# Side-chain replacements in a nanobody designed against peptidyl-tRNA hydrolase

The nanobody covers a surface of a eukaryotic peptidyl-tRNA hydrolase where helices, strands and loops meet, and where charged side chains, mostly acidic, lie among nonpolar ones. All structures and binding effects described here come from computed models of the complex, and none is measured.

Target sequence: MSNIVQYIVVRSDLRSALNWPMGAVIAQCCHAATAVMHLNAGDSDTVEYLNDLDNMHKVVLEAKDEAALVKLSEKLKENEIKHKLWIEQPENIPTCIALKPYVKDTVHKYVKNFKLLKA

Starting nanobody sequence: EVQLVESGGGVVQPGGSLRLSCAASGFDISKYYMYWYRQAAGIERELIASISFQDFTYYVDSVKGRFTISRDNSENTMYLQMNSLRAEDTGLYYCARSKPKTASFAGRPFSEFLYWGQGTLVTVSS

Folding the sequences together gives this model.
Amino acid sequence: MSNIVQYIVVRSDLRSALNWPMGAVIAQCCHAATAVMHLNAGDSDTVEYLNDLDNMHKVVLEAKDEAALVKLSEKLKENEIKHKLWIEQPENIPTCIALKPYVKDTVHKYVKNFKLLKA
Amino acid sequence: EVQLVESGGGVVQPGGSLRLSCAASGFDISKYYMYWYRQAAGIERELIASISFQDFTYYVDSVKGRFTISRDNSENTMYLQMNSLRAEDTGLYYCARSKPKTASFAGRPFSEFLYWGQGTLVTVSS
Repeated sequence: MSNIVQYIVVRSDLRSALNWPMGAVIAQCCHAATAVMHLNAGDSDTVEYLNDLDNMHKVVLEAKDEAALVKLSEKLKENEIKHKLWIEQPENIPTCIALKPYVKDTVHKYVKNFKLLKA
Repeated sequence: EVQLVESGGGVVQPGGSLRLSCAASGFDISKYYMYWYRQAAGIERELIASISFQDFTYYVDSVKGRFTISRDNSENTMYLQMNSLRAEDTGLYYCARSKPKTASFAGRPFSEFLYWGQGTLVTVSS
């Protein structure tokens, strides 16, 4: 039984304040997740996560704005938690964080205060 | 209609200062990412500074500590304070506003992804 999950934290204000279409917001999550998986391809949690492709588990959380997202990235970096902060080009806007796959309890404390992204 | 009008450019000696203004109309500047770009002769426009609607700022390394982006929401105007100017700062300075993201920009010029002003010229010469 695997309790390895991938947390994704995306800005909810891309829709509410910047009027980005849903497809553009979903693309941010895909960018961040793809990048972090590539950067951590040799990691044992990543290998284990990918060994059961039909049962991969992602949790998508929302950050209210850029400041919240950047603050989370800084906290993760300070604690050596592997992640990708996606900076969308050409606009140069932070949009999304994807953590590499982790055992849930290892990283839960960093993300526990972020709500699930609602549609 | 979205309009951005830059002003404050001019001729200045190295080490001098200028303050650029970007007067916005047709939208509330407090609701968008706002940008300063510059374009030197023969090269593409380059991002030099940005400010988020929460006043989170970004500067390219070549201007950090010398330039300050700010805005006055009551005047609907963004500013760029440029200090310690150098010859390589010479160029056409544009303000820009974010647009909602599109699904793809493949094959499209970079300039289509922002709203742009007409530019104000800064010349740094001795």

Residues are numbered sequentially along each chain, without an antibody numbering scheme, and CDR1 to CDR3 are the nanobody's variable loops. Each mutant is made from and compared with the parent, the best design up to that point.

## 1. Serine 50 to tyrosine

Binder Ser50, in CDR2, has no lasting contact with the target. With tyrosine in its place, predicted binding is improved, and the mutant becomes the parent.

Tyr50 hydrogen-bonds to target Glu66 and packs against Glu66 and Ile93, probably because its ring spans a gap that serine cannot. Nearby, binder Phe53 gains contact with target Asp13 and Ala17, and binder Gln54 moves its hydrogen bond from target Asp65 to Asp13.

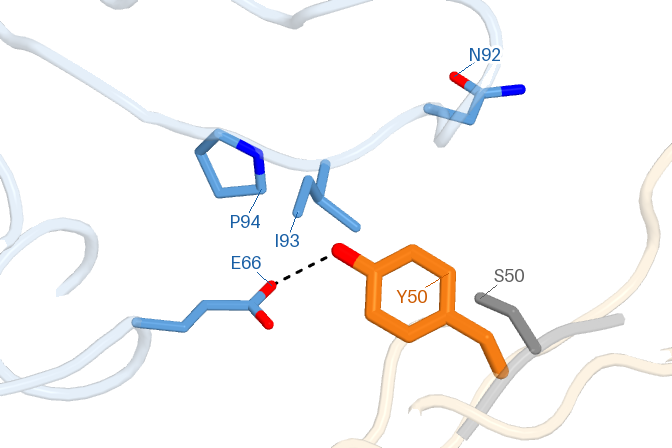
Serine 50 to tyrosine, with the old side chain in gray, the new one in orange and target Glu66, Asn92, Ile93 and Pro94 in blue. Throughout, dashed lines are the polar contacts of just the one model drawn; the discussion ignores those that don't recur across predictions.

## 2. Phenylalanine 113 to tyrosine

In CDR3, binder Phe113 rests on target Pro90, and tyrosine adds a hydroxyl to its ring. Predicted binding is essentially unchanged, so the parent is kept.

Tyr113 still lies against the proline, and its hydroxyl appears to find no partner. Hydrogen bonds from binder Gln54 to target Asp13 and from binder Lys101 to the backbone of target Gln89 disappear without evident cost.

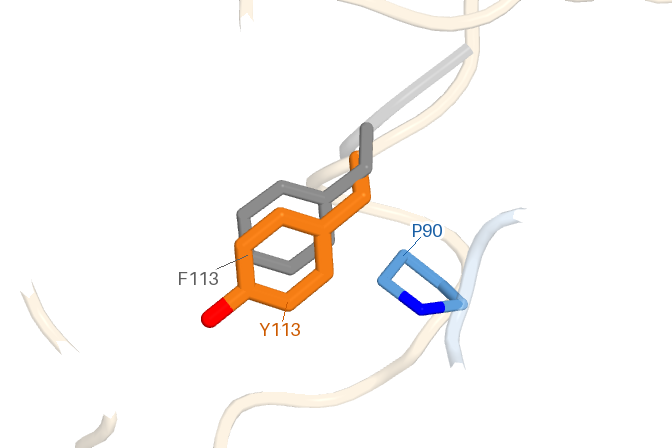
Phenylalanine 113 to tyrosine, beside target Pro90.

## 3. Tyrosine 33 to glutamate

Binder Tyr33, in CDR1, hydrogen-bonds to target Arg11 and Glu66 and packs against Leu18, Glu66 and Ile93. Replacing it with glutamate is expected to reduce affinity sharply, and tyrosine stays.

The mutant cannot be placed reliably on the target, so its contacts are unknown. Plausibly, it suffers both from losing the ring and from bringing a negative charge close to target Glu66.

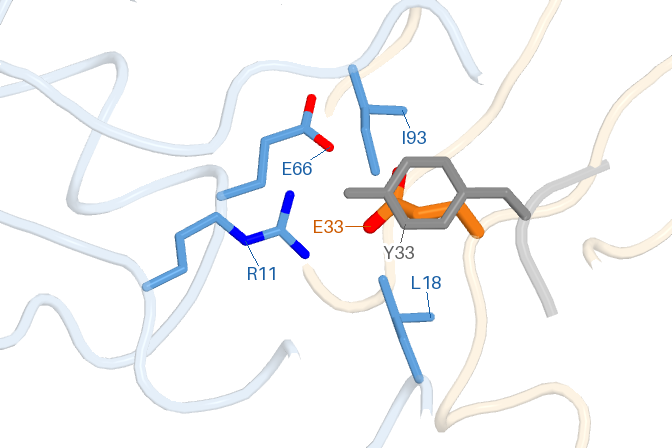
Tyrosine 33 to glutamate, with target Arg11, Leu18, Glu66 and Ile93.

## 4. Tyrosine 50 to leucine

Leucine replaces binder Tyr50, which hydrogen-bonds to target Glu66 and lies against Glu66 and Ile93. Predicted binding is reduced, and the replacement is dropped.

Leu50 touches target Asn92 instead. Binder Phe53 loses target Asp13 and Ala17, while binder Gln54 trades its hydrogen bond to Asp13 for others to target Asp65 and the backbone of Glu66 and Ala67. These apparently fail to make up for the tyrosine.

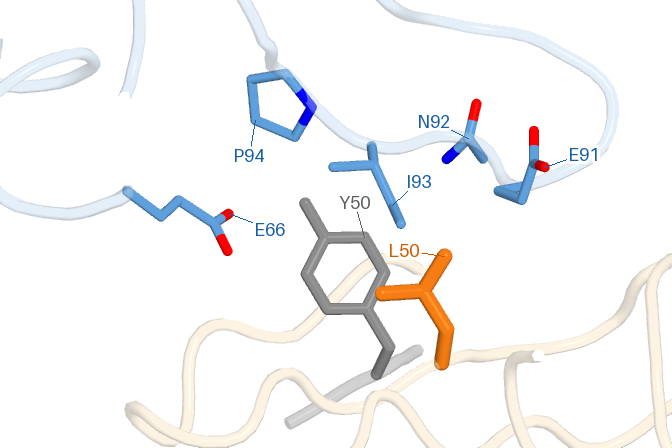
Tyrosine 50 to leucine, with target Glu66, Glu91, Asn92, Ile93 and Pro94.

## 5. Phenylalanine 56 to asparagine

Binder Phe56, in CDR2, lies across Glu66, Ala67 and Val70 on a target helix. Asparagine here lowers predicted affinity, and the parent stands.

Asn56 only grazes Glu66 and Ala67 and no longer reaches Val70. A short polar amide is probably a poor cover for the nonpolar surface of this helix.

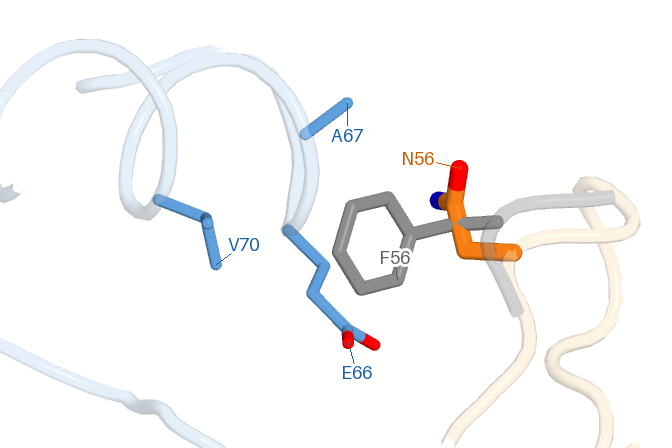
Phenylalanine 56 to asparagine, near target Glu66, Ala67 and Val70.

## 6. Phenylalanine 53 to leucine

Binder Phe53, also in CDR2, contacts target Asp13, Ala17 and Leu18. Its replacement by leucine is expected to enhance affinity, and this mutant is the new parent.

Leu53 keeps only the contact with Leu18, so the contacts alone do not explain the gain. A smaller aliphatic side chain may fit more easily against this helical surface than a rigid ring does.

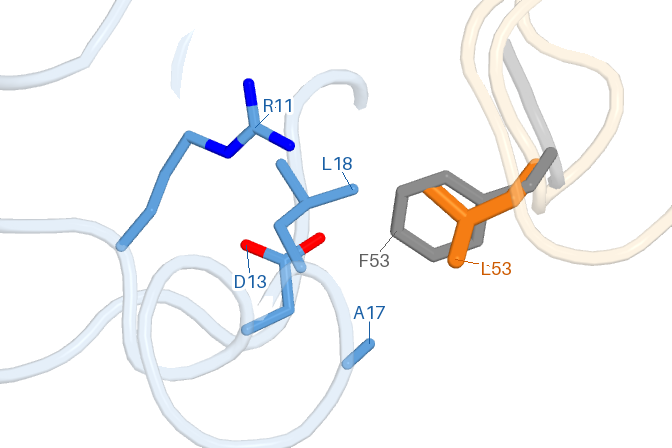
Phenylalanine 53 to leucine, with target Arg11, Asp13, Ala17 and Leu18.

## 7. Serine 98 to phenylalanine

Binder Ser98, in CDR3, does not consistently touch the target. When it becomes phenylalanine, predicted binding is improved, and Phe98 is carried forward with Tyr50 and Leu53.

The ring settles against target Pro90 and Glu91. Aromatic faces pair well with proline rings, and this added packing likely outweighs the loss of a hydrogen bond from binder Lys101 to the backbone of target Gln89.

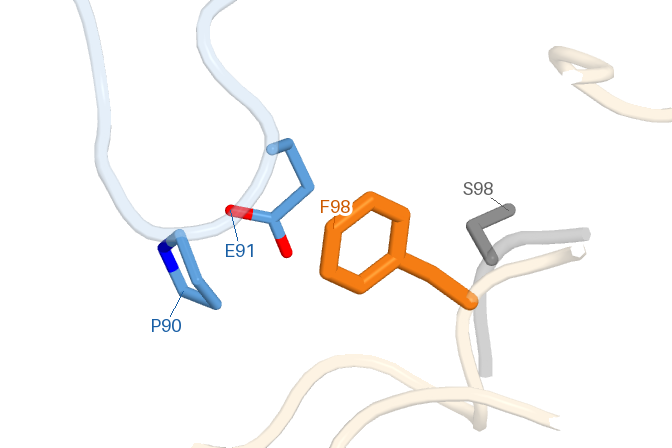
Serine 98 to phenylalanine, beside target Pro90 and Glu91.

## 8. Phenylalanine 98 to tryptophan

Binder Phe98, lying against target Pro90 and Glu91, is exchanged for the larger tryptophan. The result is reduced predicted binding, so phenylalanine remains.

Trp98 touches the same residues, which leaves the cause uncertain. The indole may be too bulky to sit comfortably beside this target loop.

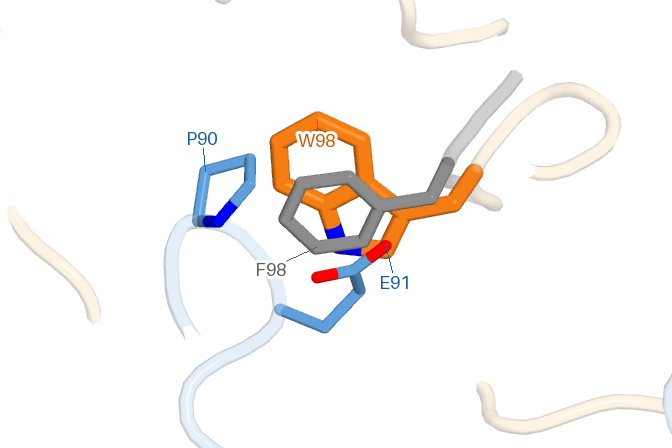
Phenylalanine 98 to tryptophan, beside target Pro90 and Glu91.

## 9. Tyrosine 33 to aspartate

In this parent, binder Tyr33 hydrogen-bonds to target Arg11 and Glu66 and rests on Leu18 and Ile93. With aspartate there, predicted binding is greatly reduced, and the mutant is set aside.

Asp33 loses the hydrogen bonds and scarcely reaches Leu18 and Ile93, while binder Gln54 parts from target Asp65. As with glutamate, the likely causes are the missing ring and an acid placed near target Glu66.

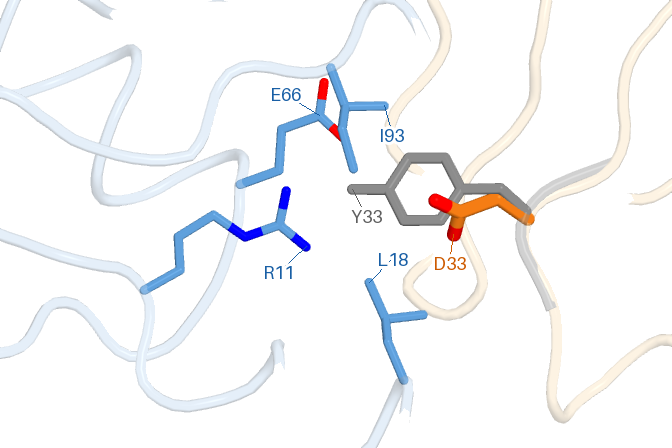
Tyrosine 33 to aspartate, with target Arg11, Leu18, Glu66 and Ile93.

## 10. Tyrosine 50 to threonine

Threonine takes the place of binder Tyr50, the partner of target Glu66 and Ile93. Predicted affinity falls steeply, and the parent is retained.

Thr50 makes only a glancing contact with target Asn92, and binder Phe56 loses target Ala67. Although threonine has a hydroxyl, it seems too short to deliver that group to Glu66.

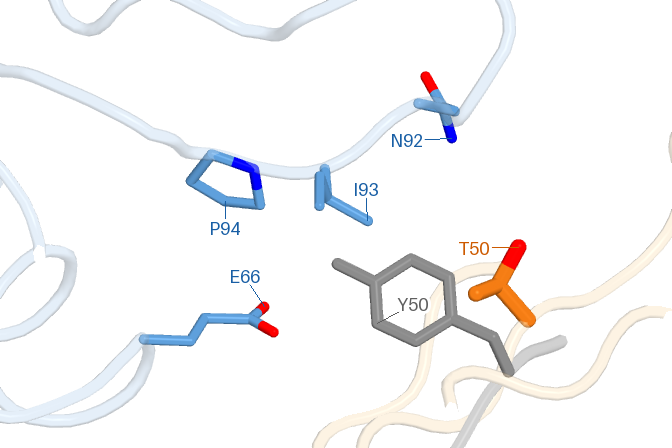
Tyrosine 50 to threonine, with target Glu66, Asn92, Ile93 and Pro94.

## 11. Phenylalanine 110 to tryptophan

Binder Phe110 is another CDR3 ring that rests on target Pro90. Tryptophan leaves predicted binding about the same and is not adopted.

Despite its size, Trp110 only brushes the proline. The looser contact may matter little because binder Phe98 and Phe113 also cover that residue.

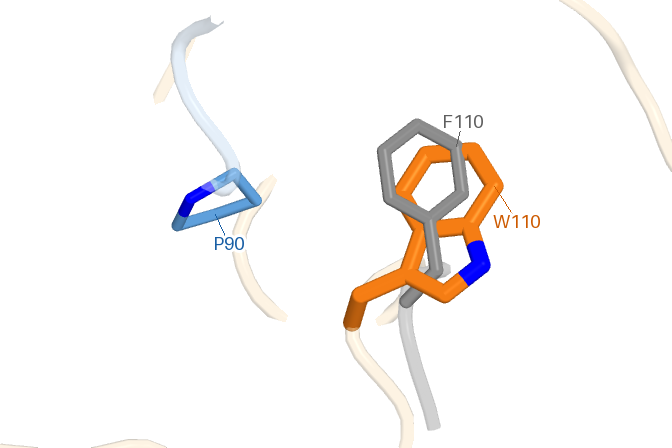
Phenylalanine 110 to tryptophan, beside target Pro90.

## 12. Tyrosine 33 to methionine

Methionine replaces binder Tyr33, whose hydroxyl engages target Arg11 and Glu66 while its ring meets Leu18 and Ile93. A large loss of affinity is predicted, and tyrosine is kept.

Modelling gives no dependable arrangement of this complex. Because methionine is uncharged, repulsion cannot account for every loss at this position. The shared cause is more likely removal of the ring and its hydroxyl.

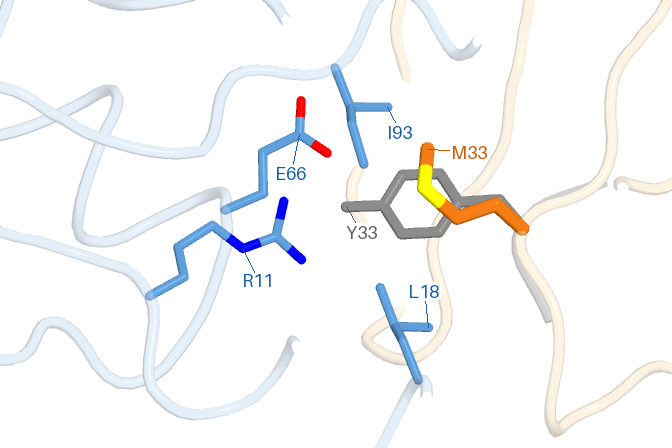
Tyrosine 33 to methionine, with the mutant laid onto the parent's pose near target Arg11, Leu18, Glu66 and Ile93.

## 13. Tyrosine 50 to methionine

Binder Tyr50, which packs against target Glu66 and Ile93 and hydrogen-bonds to the former, becomes a flexible methionine. Predicted binding is strongly reduced, leaving the parent in place.

Like leucine, Met50 contacts target Asn92 instead, and binder Gln54 gains a hydrogen bond to target Asp65. Nonpolar bulk alone appears unable to stand in for tyrosine.

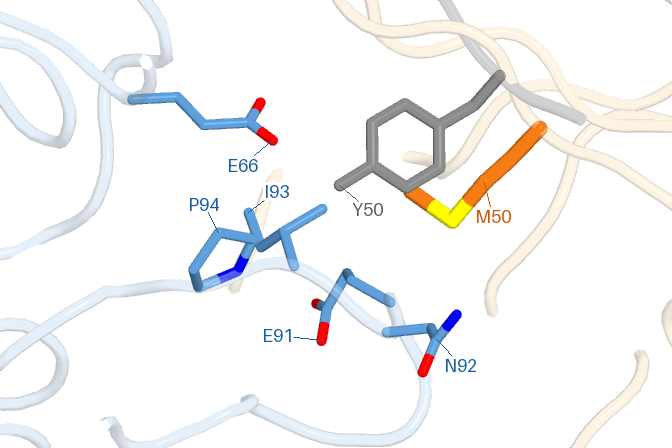
Tyrosine 50 to methionine, with target Glu66, Glu91, Asn92, Ile93 and Pro94.

## 14. Glutamine 54 to asparagine

Binder Gln54, in CDR2, leans on target Asp65, and asparagine shortens it by one carbon. Predicted binding is effectively unchanged, and glutamine stays.

Asn54 hydrogen-bonds to Asp65 in place of the packing contact. Such a bond may bring little net benefit if water can satisfy the same groups.

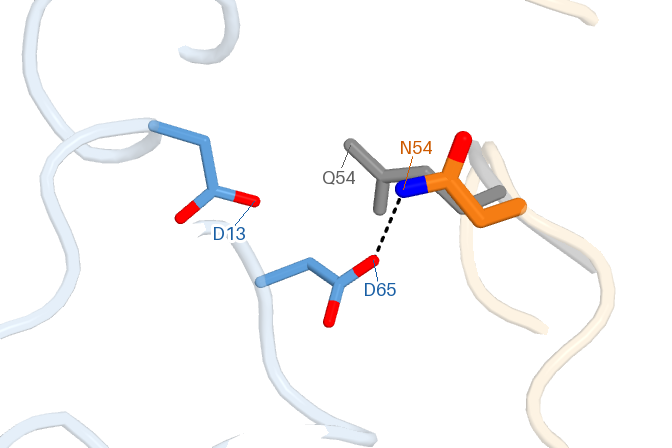
Glutamine 54 to asparagine, near target Asp13 and Asp65.

## 15. Phenylalanine 56 to arginine

Binder Phe56 covers target Glu66, Ala67 and Val70, and arginine brings a positive charge to this spot. The replacement is expected to reduce affinity greatly and is not carried forward.

Arg56 touches the same residues and forms a salt bridge with Glu66, but binder Tyr50 no longer packs against that glutamate. The charge pair may disturb this neighbouring contact. Together with the asparagine mutant, the result suggests that the helix prefers a nonpolar partner.

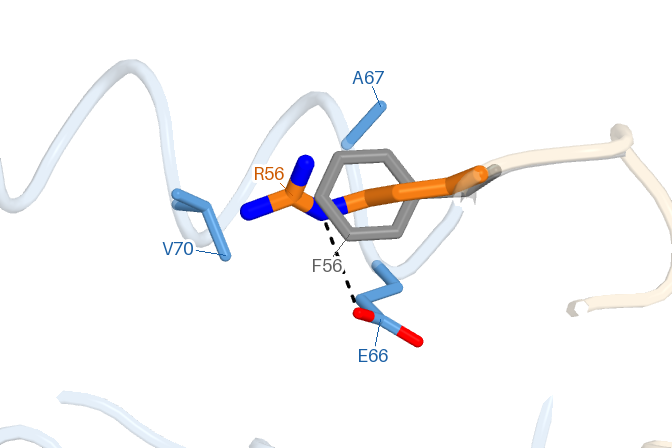
Phenylalanine 56 to arginine, near target Glu66, Ala67 and Val70.

## 16. Leucine 53 to isoleucine

Binder Leu53, in contact with target Leu18, is exchanged for its isomer isoleucine. No appreciable change in binding is predicted, so the parent keeps leucine.

Ile53 meets Leu18 as well, suggesting that a medium-sized aliphatic side chain serves here wherever it branches.

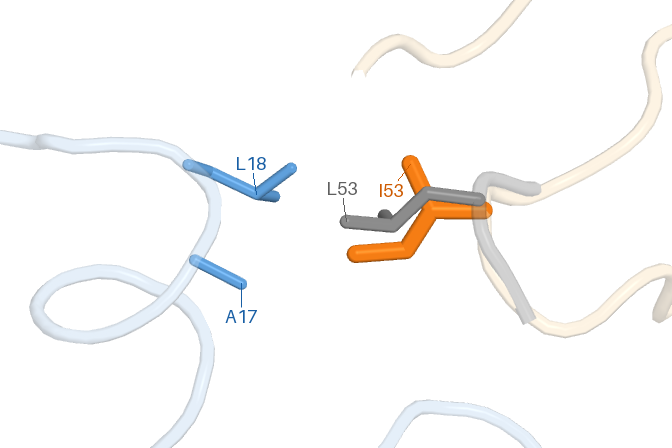
Leucine 53 to isoleucine, beside target Ala17 and Leu18.

## 17. Tyrosine 50 to serine

Binder Tyr50, engaged with target Glu66 and Ile93, returns to the starting serine. Predicted binding is reduced, and tyrosine is retained.

Ser50 again finds no stable partner on the target. The tyrosine's hydrogen bond and packing therefore seem to remain useful with Leu53 and Phe98 present in the binder. The contacts do not explain why serine costs less than threonine or methionine.

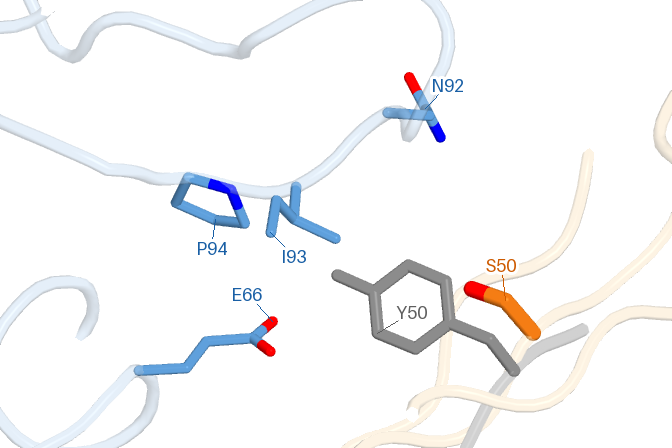
Tyrosine 50 to serine, with target Glu66, Asn92, Ile93 and Pro94.

## The resulting design and the target's preferences

The best design overall is mutant 7, which combines serine 50 to tyrosine, phenylalanine 53 to leucine and serine 98 to phenylalanine. Its predicted binding is greatly improved over the start, and its interface is modelled with confidence.

Final nanobody sequence: EVQLVESGGGVVQPGGSLRLSCAASGFDISKYYMYWYRQAAGIERELIAYISLQDFTYYVDSVKGRFTISRDNSENTMYLQMNSLRAEDTGLYYCARFKPKTASFAGRPFSEFLYWGQGTLVTVSS

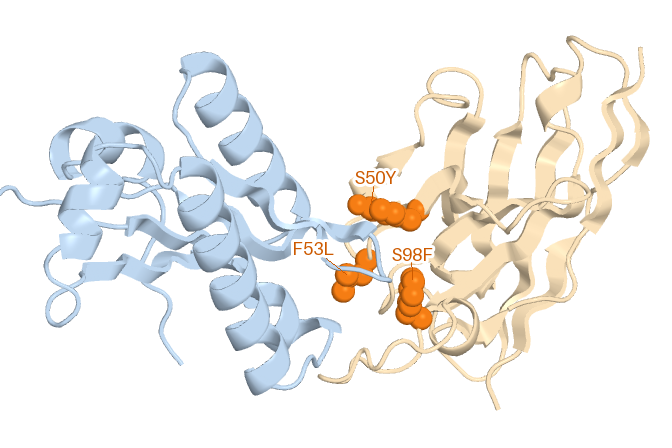
The whole final complex, with the target in pale blue, the binder in pale orange and the side chains that differ from the start as orange spheres.

The predictions favor tyrosines at binder positions 33 and 50, where each packs against target Ile93 and hydrogen-bonds to Glu66, with Tyr33 also reaching target Arg11 and Leu18. Around this core they favor nonpolar side chains of suitable size: phenylalanine at 56 against target Glu66, Ala67 and Val70, leucine or isoleucine at 53 against target Leu18, and phenylalanine at 98 against target Pro90 and Glu91.

Binder positions 54, 110 and 113 tolerate the conservative replacements tried, without predicted gain. Binder Lys101 forms salt bridges with target Glu88 and Glu91, and binder Tyr35 and Leu47 contact target Glu91 and Asn92, respectively, but no mutant tests their importance.

The predictions disfavor acidic residues or methionine at binder position 33, small or aliphatic residues at 50, asparagine or arginine at 56, and enlarging the ring at 98 to tryptophan. Despite its acidic character, this surface appears best served by well-fitted rings and aliphatic groups, with hydroxyls held where they can reach target Glu66.